# Nanobody mutations against a PTS sugar transporter subunit

The target is PTS sugar transporter subunit IIA from Lachnospiraceae.

Target sequence: MLKDILAGRIQIADKAENWKKAIAMVIEPMQKDGVVEGRYLQAIYENVAVNGDYFIIMPEFAMPHTRPEYGALKNGLSLLKLREPVTFSSGQKVSYLIGIAATDSDAHVDTLAELVDVLMDEEVLEKLKNADSVEELQEVFA

Starting nanobody binder, numbered sequentially along the chain: QVQLVESGGGLVQAGGSLRLSCAASGSSLSLYVVGWYRQAPGKQRELVAAIFKDGRAAYADSVKGRFTLSRDNAKNTVYLQMNSLKPEDTAVYYCNVMDPESYWGQGTQVTVSS

Structure prediction before any mutation:
Amino acid sequence: MLKDILAGRIQIADKAENWKKAIAMVIEPMQKDGVVEGRYLQAIYENVAVNGDYFIIMPEFAMPHTRPEYGALKNGLSLLKLREPVTFSSGQKVSYLIGIAATDSDAHVDTLAELVDVLMDEEVLEKLKNADSVEELQEVFA
Amino acid sequence: QVQLVESGGGLVQAGGSLRLSCAASGSSLSLYVVGWYRQAPGKQRELVAAIFKDGRAAYADSVKGRFTLSRDNAKNTVYLQMNSLKPEDTAVYYCNVMDPESYWGQGTQVTVSS
């Protein structure tokens, strides 16, 4: 279940200074917990520099991630909700970041599939929008 | 590295149908979550449908009941059947796998006239 791989790495912040900081904020709990190495964040930045905002797959959501060989040590998720959206280099506005780490391609695809399935549900999206505490956000993924 | 080519777009009257194709080379689409996205002028790219490794599909509410995803593994192709088309479905349609090394193609234009 997504709750288990989130492992309480859920944050709400009023804003992020910029999109690079927002990505750093969502990845930091996974680095702190030993889910990813420090180079994982840099690899995400390099993908953005080359490929743009490849992980903004639906309005307001970014799912920063990269390949396991760039420093994923364990499977993990991290969630950051921003009360004020941050604007990415493409002009896209993001209020939710979900950092993804997976140790192999199958785990990565399975995690993405579960996230996409959950986040395409309008009831889930409304609950995310209305959540005003970490506890309420945790309940969305229970 | 997987390479994707979108095709099948065109001009159609409201209420009509189109079938889009996403043909892949370099890797099997059955290894990925494959998404169909669309981007109308001045709007952000949005995910409208996704097909999973097991063949199950999920759809955005705006297209549920009208759009159907399918996959033909022998042709390494994903299809988006679009029925009951509306003017608000007008956009460039893209397919992509959910992988950090994938690229966006040129897409295929769908125009729905009223």
């Amino acid at each position: 279940m997504l709750k288990d791989i989130l492992a309480g790495r859920i944050q709400i912040a009023d804003k992020a200074e910029n999109w690079k900081k927002a990505i750093a904020m969502v990845i930091e709990p996974m680095q702190k917990d030993g889910v990813v190495e420090g180079r994982y964040l840099q690899a995400i930045y390099e993908n953005v520099a080359v490929n743009g905002d490849y992980f903004i797959i639906m309005p307001e959501f970014a799912m920063p991630h990269t390949r396991p060989e760039y420093g994923a040590l364990k499977n993990g998720l991290s969630l950051l909700k921003l009360r004020e959206p941050v604007t990415f280099s493409s002009g896209q506005k993001v209020s939710y970041l979900i950092g993804i780490a997976a140790t192999d391609s199958d785990a990565h695809v399975d995690t993405l599939a579960e996230l996409v399935d959950v986040l395409m549900d309008e009831e889930v999206l409304e609950k995310l929008k209305n959540a005003d505490s970490v506890e309420e956000l945790q309940e969305v993924f229970a | 590295q997987v390479q994707l080519v979108e095709s099948g777009g065109g001009l159609v009257q409201a209420g009509g149908s189109l079938r889009l194709s996403c043909a892949a080379s370099g890797s099997s689409l059955s290894l990925y979550v494959v998404g169909w996205y669309r981007q109308a002028p001045g709007k952000q790219r949005e995910l409208v449908a996704a097909i999973f490794k097991d063949g199950r599909a999920a759809y955005a509410d705006s297209v549920k009941g009208r759009f159907t995803l399918s996959r033909d593994n022998a042709k390494n192709t994903v299809y988006l059947q679009m029925n009951s088309l509306k003017p608000e479905d007008t956009a460039v349609y893209y397919c992509n796998v959910m992988d950090p090394e994938s690229y966006w193609g040129q897409g295929t234009q769908v125009t729905v006239s009223s």

Every structure and binding outcome here is predicted, and none is measured.

## Step 1: D99E

Problem: The binder's Asp99, in CDR3, forms a salt bridge with the target's Arg67. With D99E, is the predicted complex more or less stable?

Solution: More stable, so D99E enters the current lead. Glu99 gives up the salt bridge but hydrogen-bonds to target His65 and His108, also resting against the latter. Its extra methylene probably brings the carboxylate within reach of these histidines.

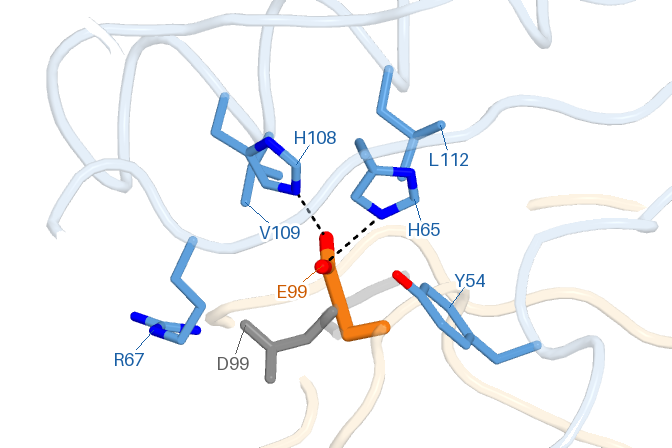
D99E near target His65, Arg67 and His108, with the old side chain gray, the new one orange and target residues blue. Dashes in these pictures mark polar contacts in a single prediction; only those that persist from model to model count as bonds in the text.

## Step 2: V33L

Problem: In CDR1, the binder's Val33 lies against target Ala113. Is predicted binding impaired by V33L?

Solution: Yes, and the current lead stands. Leu33 reaches target Val116 as well as Ala113, but binder Met98 loses touch with target Leu112. The larger side chain may crowd its neighbors on this hydrophobic helix face.

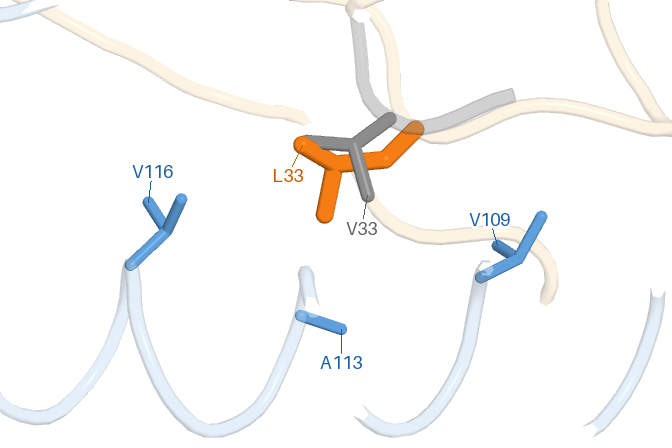
V33L near target Val109, Ala113 and Val116.

## Step 3: A58K

Problem: The binder's Ala58, in CDR2, only grazes target Asp117 and Met120. How does A58K alter the modelled interaction?

Solution: The interaction is diminished, so the mutation is set aside. Lys58 lies along both residues, forming a salt bridge with Asp117 and a hydrogen bond to its backbone. Meanwhile, binder Pro100 leaves target Asn51 and Tyr54 for Arg67. That CDR3 rearrangement may outweigh the local gain.

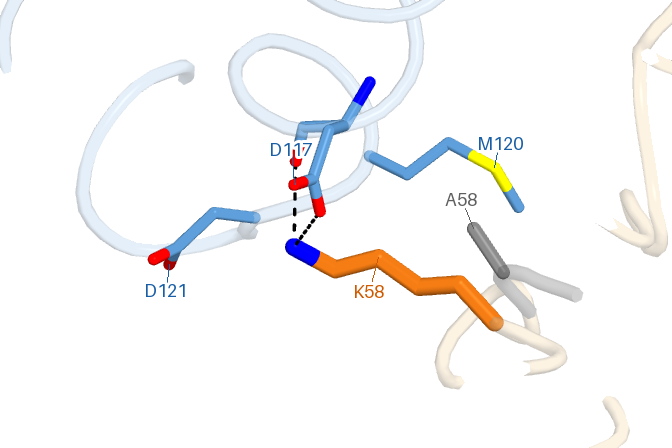
A58K near target Asp117, Met120 and Asp121.

## Step 4: P100W

Problem: Pro100, in the binder's CDR3, touches target Asn47 and Tyr54 and makes a backbone hydrogen bond to Asn51. Would P100W make the computed complex more or less stable?

Solution: More stable, and P100W joins the current lead. Trp100 makes a backbone hydrogen bond to target His65 and nestles among Thr66, Arg67, Pro68, Asp104, Ser105 and His108. Binder Glu99 gains hydrogen bonds to target Ser105 and His108, and framework Tyr37 gains one to the backbone of target Ile57. The broad indole probably fills space that proline cannot, offsetting losses such as the salt bridge from binder Lys53 to target Asp106.

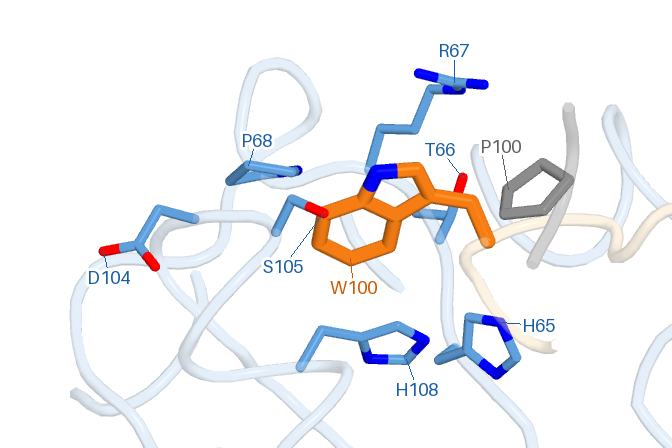
P100W near target His65, Arg67, Pro68 and His108, with the old binder laid onto the new pose.

## Step 5: K53R and W100D

Problem: The binder's Lys53, in CDR2, touches target Val109 and pairs with Asp110, while Trp100 sits between the His65 loop and His108. Do K53R and W100D together impair predicted binding?

Solution: They do, and neither is kept. Arg53 retains lysine's partners and adds a salt bridge to target Asp106. Asp100 leaves tryptophan's site for target Asn47, Asn51 and Tyr54, and binder Glu99 loses hydrogen bonds. Losing the indole is a plausible cause, but the mutations' effects cannot be separated.

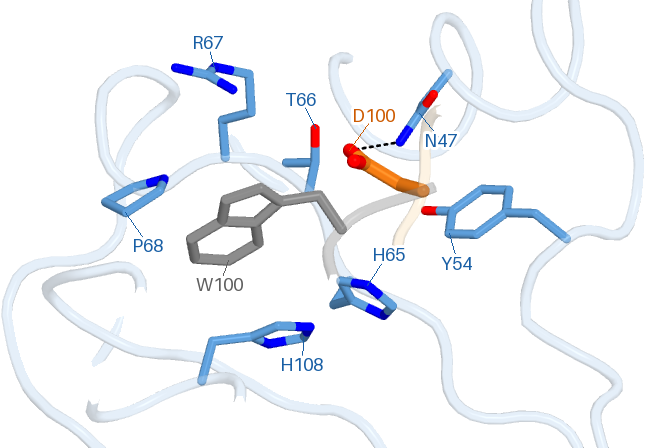
W100D near target Asn47, Tyr54, His65 and His108.

## Step 6: S28T and A58K

Problem: The binder's Ser28, in CDR1, has no steady target contact, and Ala58 brushes target Asp117 and Met120. State how S28T with A58K alters the predicted interaction.

Solution: The interaction is enhanced, and both enter the current lead. Thr28 also lacks a steady partner, while Lys58 repeats its step 3 contacts. Binder Tyr32 now meets target Val109, binder Met98 regains target Ile57, and binder Ser102 hydrogen-bonds to the backbone of target Tyr54. Perhaps Trp100 now steadies CDR3 enough for the lysine to pay off, but Thr28 is also new, so neither mutation earns sole credit.

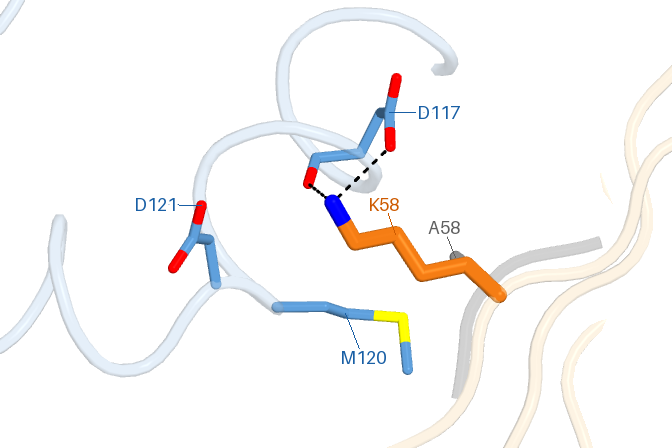
A58K near target Asp117, Met120 and Asp121.

## Step 7: W100P

Problem: The binder's Trp100 contacts target His65 through Pro68, plus Ala102, Asp104, Ser105 and His108. With W100P, is the modelled complex more or less stable?

Solution: Much less stable, so tryptophan stays. Pro100 only skims target Tyr54, His65 and His108, and the binder's flanking Glu99 and Glu101 lose hydrogen bonds. Proline lacks both the large ring and a backbone NH, which likely leaves the loop poorly anchored.

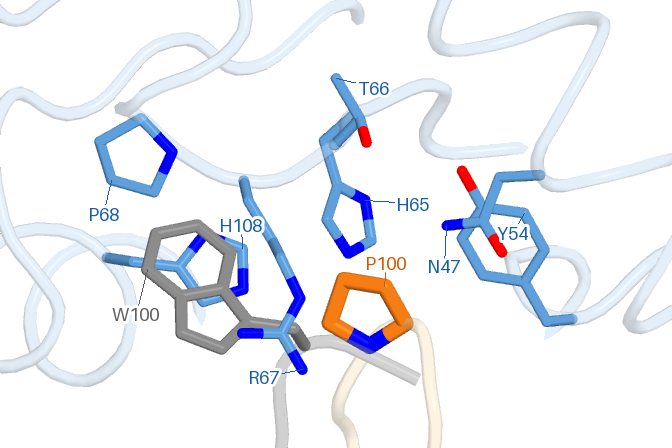
W100P near target Tyr54, His65, Arg67 and His108.

## Step 8: E101Q

Problem: In CDR3, the binder's Glu101 hydrogen-bonds to target Asn47, touches Asn51 and Tyr54, and forms a salt bridge with Arg67. Does E101Q impair predicted binding?

Solution: No, it is roughly preserved, and the current lead keeps glutamate. Gln101 holds the same contacts except the salt bridge, while binder Ser102 loses its bond to target Tyr54. Shape and hydrogen bonding seem to matter more here than charge.

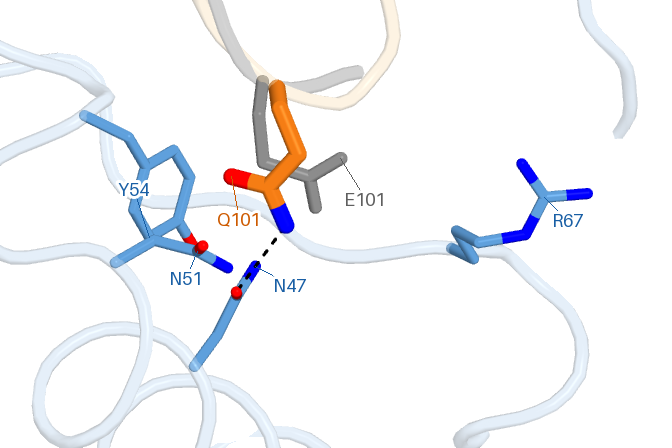
E101Q near target Asn47, Asn51, Tyr54 and Arg67.

## Step 9: W100V

Problem: The binder's Trp100 spans the target's His65 loop and the region from Ala102 to His108. What does W100V do to the computed interaction?

Solution: It diminishes it, and valine is not adopted. Val100 keeps the backbone hydrogen bond to target His65, but rests against only Arg67 and His108. Binder Glu99 also loses its backbone bond to His108. A small hydrophobic side chain apparently covers too little of this site.

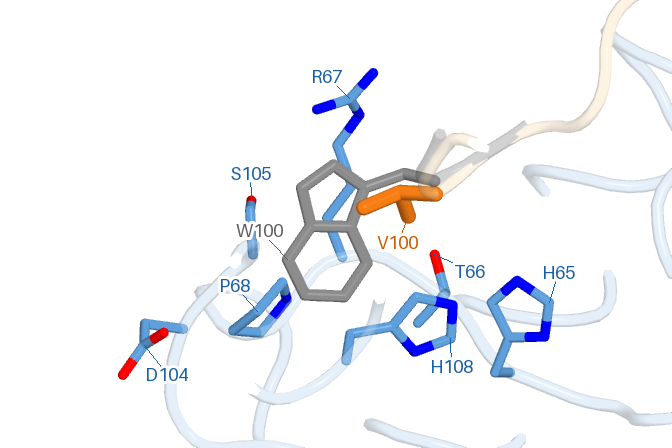
W100V near target His65, Arg67, Pro68 and His108.

## Step 10: F52L

Problem: The binder's Phe52, in CDR2, covers target Ala113, Val116 and Asp117. Would F52L leave the predicted complex more or less stable?

Solution: Less stable, so phenylalanine remains. Leu52 touches the same residues, but binder Lys58 loses its hydrogen bond to the Asp117 backbone. The flat ring may fit the helix more closely and help position the lysine.

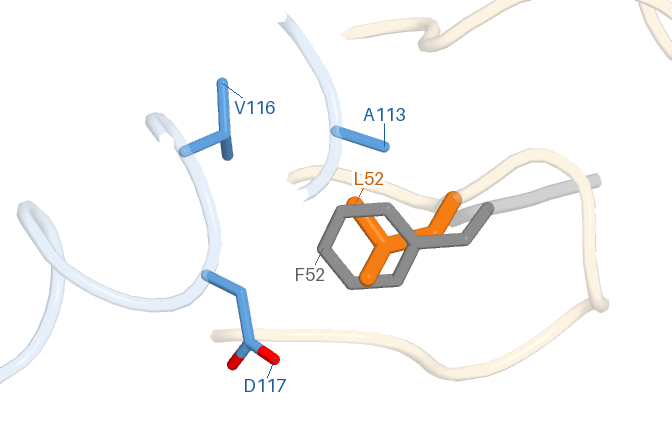
F52L near target Ala113, Val116 and Asp117.

## Step 11: M98S and S102R

Problem: In the binder's CDR3, Met98 touches target Ile57 and Val116, and Ser102 hydrogen-bonds to the backbone of target Tyr54. Is modelled binding impaired by M98S with S102R?

Solution: Yes, severely, and both are dropped. Ser98 touches only target Leu112, while Arg102 lies against Ile57 without the bond to Tyr54. A small polar residue probably underfills methionine's hydrophobic site, though either mutation could drive the decline.

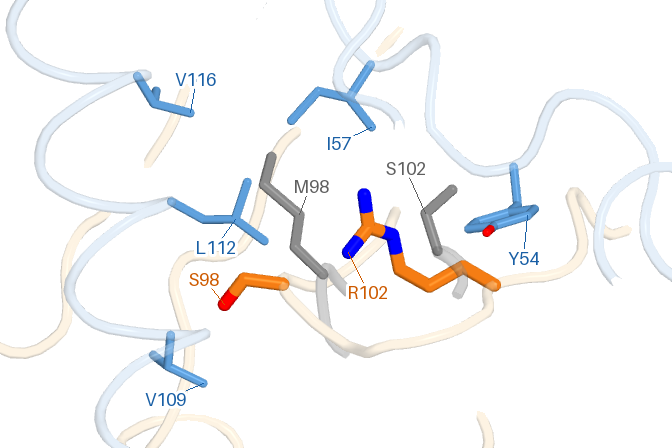
M98S and S102R near target Tyr54, Ile57, Leu112 and Val116.

## Step 12: Y32F

Problem: The binder's Tyr32, in CDR1, leans on target Val109. State how Y32F alters the predicted interaction.

Solution: It leaves the interaction essentially unaltered, and tyrosine stays. Phe32 makes the same contact, suggesting that the hydroxyl contributes little.

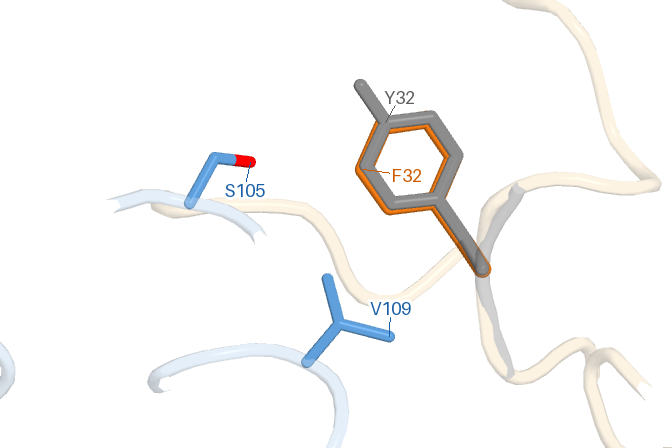
Y32F near target Ser105 and Val109.

## Step 13: K58R

Problem: The binder's Lys58 touches target Met120 and engages both the charge and the backbone of Asp117. With K58R, is the computed complex more or less stable?

Solution: About equally stable, so the current lead is unchanged. Arg58 preserves the salt bridge, the hydrogen bond and the Met120 contact. Either long, positive side chain appears to serve.

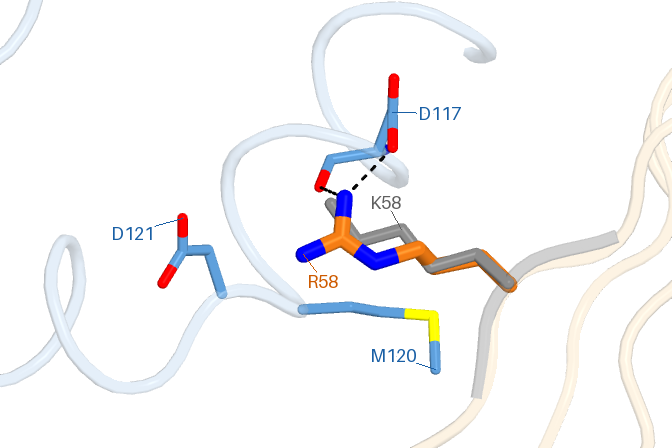
K58R near target Asp117, Met120 and Asp121.

## Step 14: K53F

Problem: The binder's Lys53 rests on target Val109 and forms a salt bridge with Asp110. Does K53F impair predicted binding?

Solution: Yes, greatly, so it is discarded. Phe53 settles against target Leu112, Ala113 and Val116, and the pose shifts. Binder Val33 loses target Ala113, while binder Phe52 and Arg56 both lose target Asp117. The ring seems to compete for a patch the binder already uses.

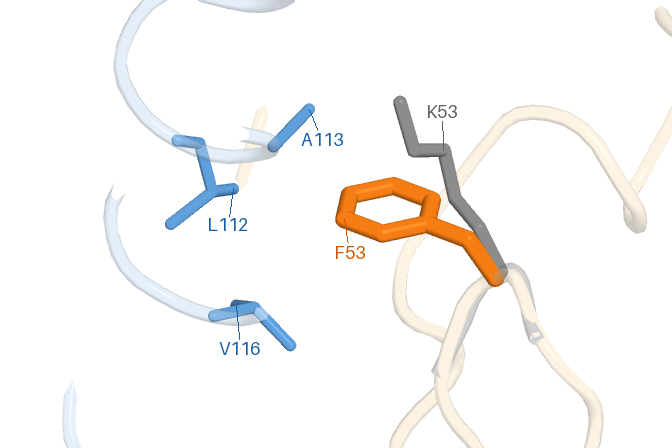
K53F near target Leu112, Ala113 and Val116, with the old binder laid onto the new pose.

## Step 15: K53V

Problem: The binder's Lys53 again starts against target Val109, paired with Asp110. How does K53V alter the modelled interaction?

Solution: The interaction is about the same, and lysine is retained. Val53 makes no salt bridge and scarcely reaches Val109. The charge therefore looks dispensable, which points to the displaced pose as the trouble with phenylalanine.

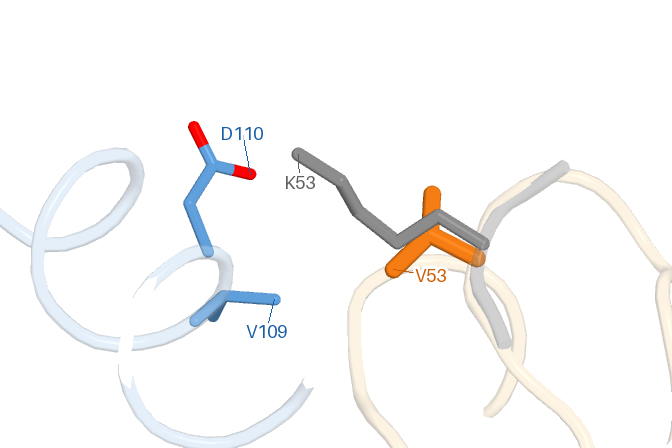
K53V near target Val109 and Asp110.

## The resulting design

The best design comes from step 6 and carries S28T, A58K, D99E and P100W. It is predicted to bind far better than the start, with a confidently modelled interface.

Final sequence: QVQLVESGGGLVQAGGSLRLSCAASGSTLSLYVVGWYRQAPGKQRELVAAIFKDGRAKYADSVKGRFTLSRDNAKNTVYLQMNSLKPEDTAVYYCNVMEWESYWGQGTQVTVSS

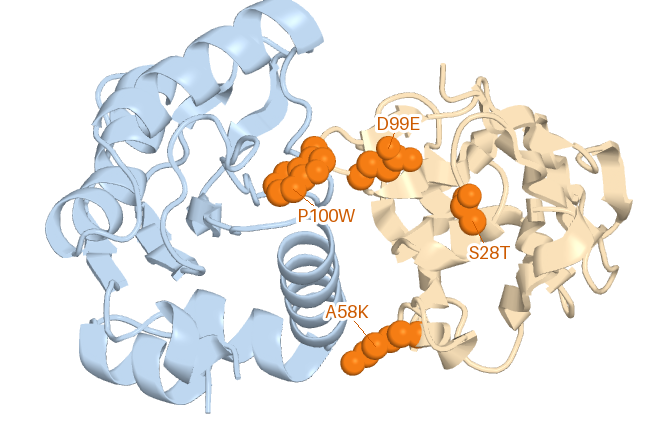
The final complex, with the target pale blue, the binder pale orange and side chains that differ from the start as orange spheres.

## What this target wants from a binder

The predictions favor a CDR3 anchored by tryptophan at binder position 100, between the target's His65 loop and His108. Glutamate is preferred to aspartate at 99, while 101 accepts glutamate or glutamine.

Along the target's helix, they favor binder Val33 against Ala113, the Phe52 ring over Ala113, Val116 and Asp117, and either tyrosine or phenylalanine at 32 against Val109. Binder Arg56 and a lysine or arginine at 58 meet the charge of target Asp117, although Lys58 features in a gain only alongside Trp100 and Thr28. In the framework, binder Tyr37 and Leu47 meet target Ile57 and Met120.

The models argue against smaller residues at binder position 100, leucine at 33 or 52, phenylalanine at 53, and replacing Met98 and Ser102 together with serine and arginine. The salt bridges from 53 and 101 appear individually expendable, so fit is a better guide here than charge pairing alone.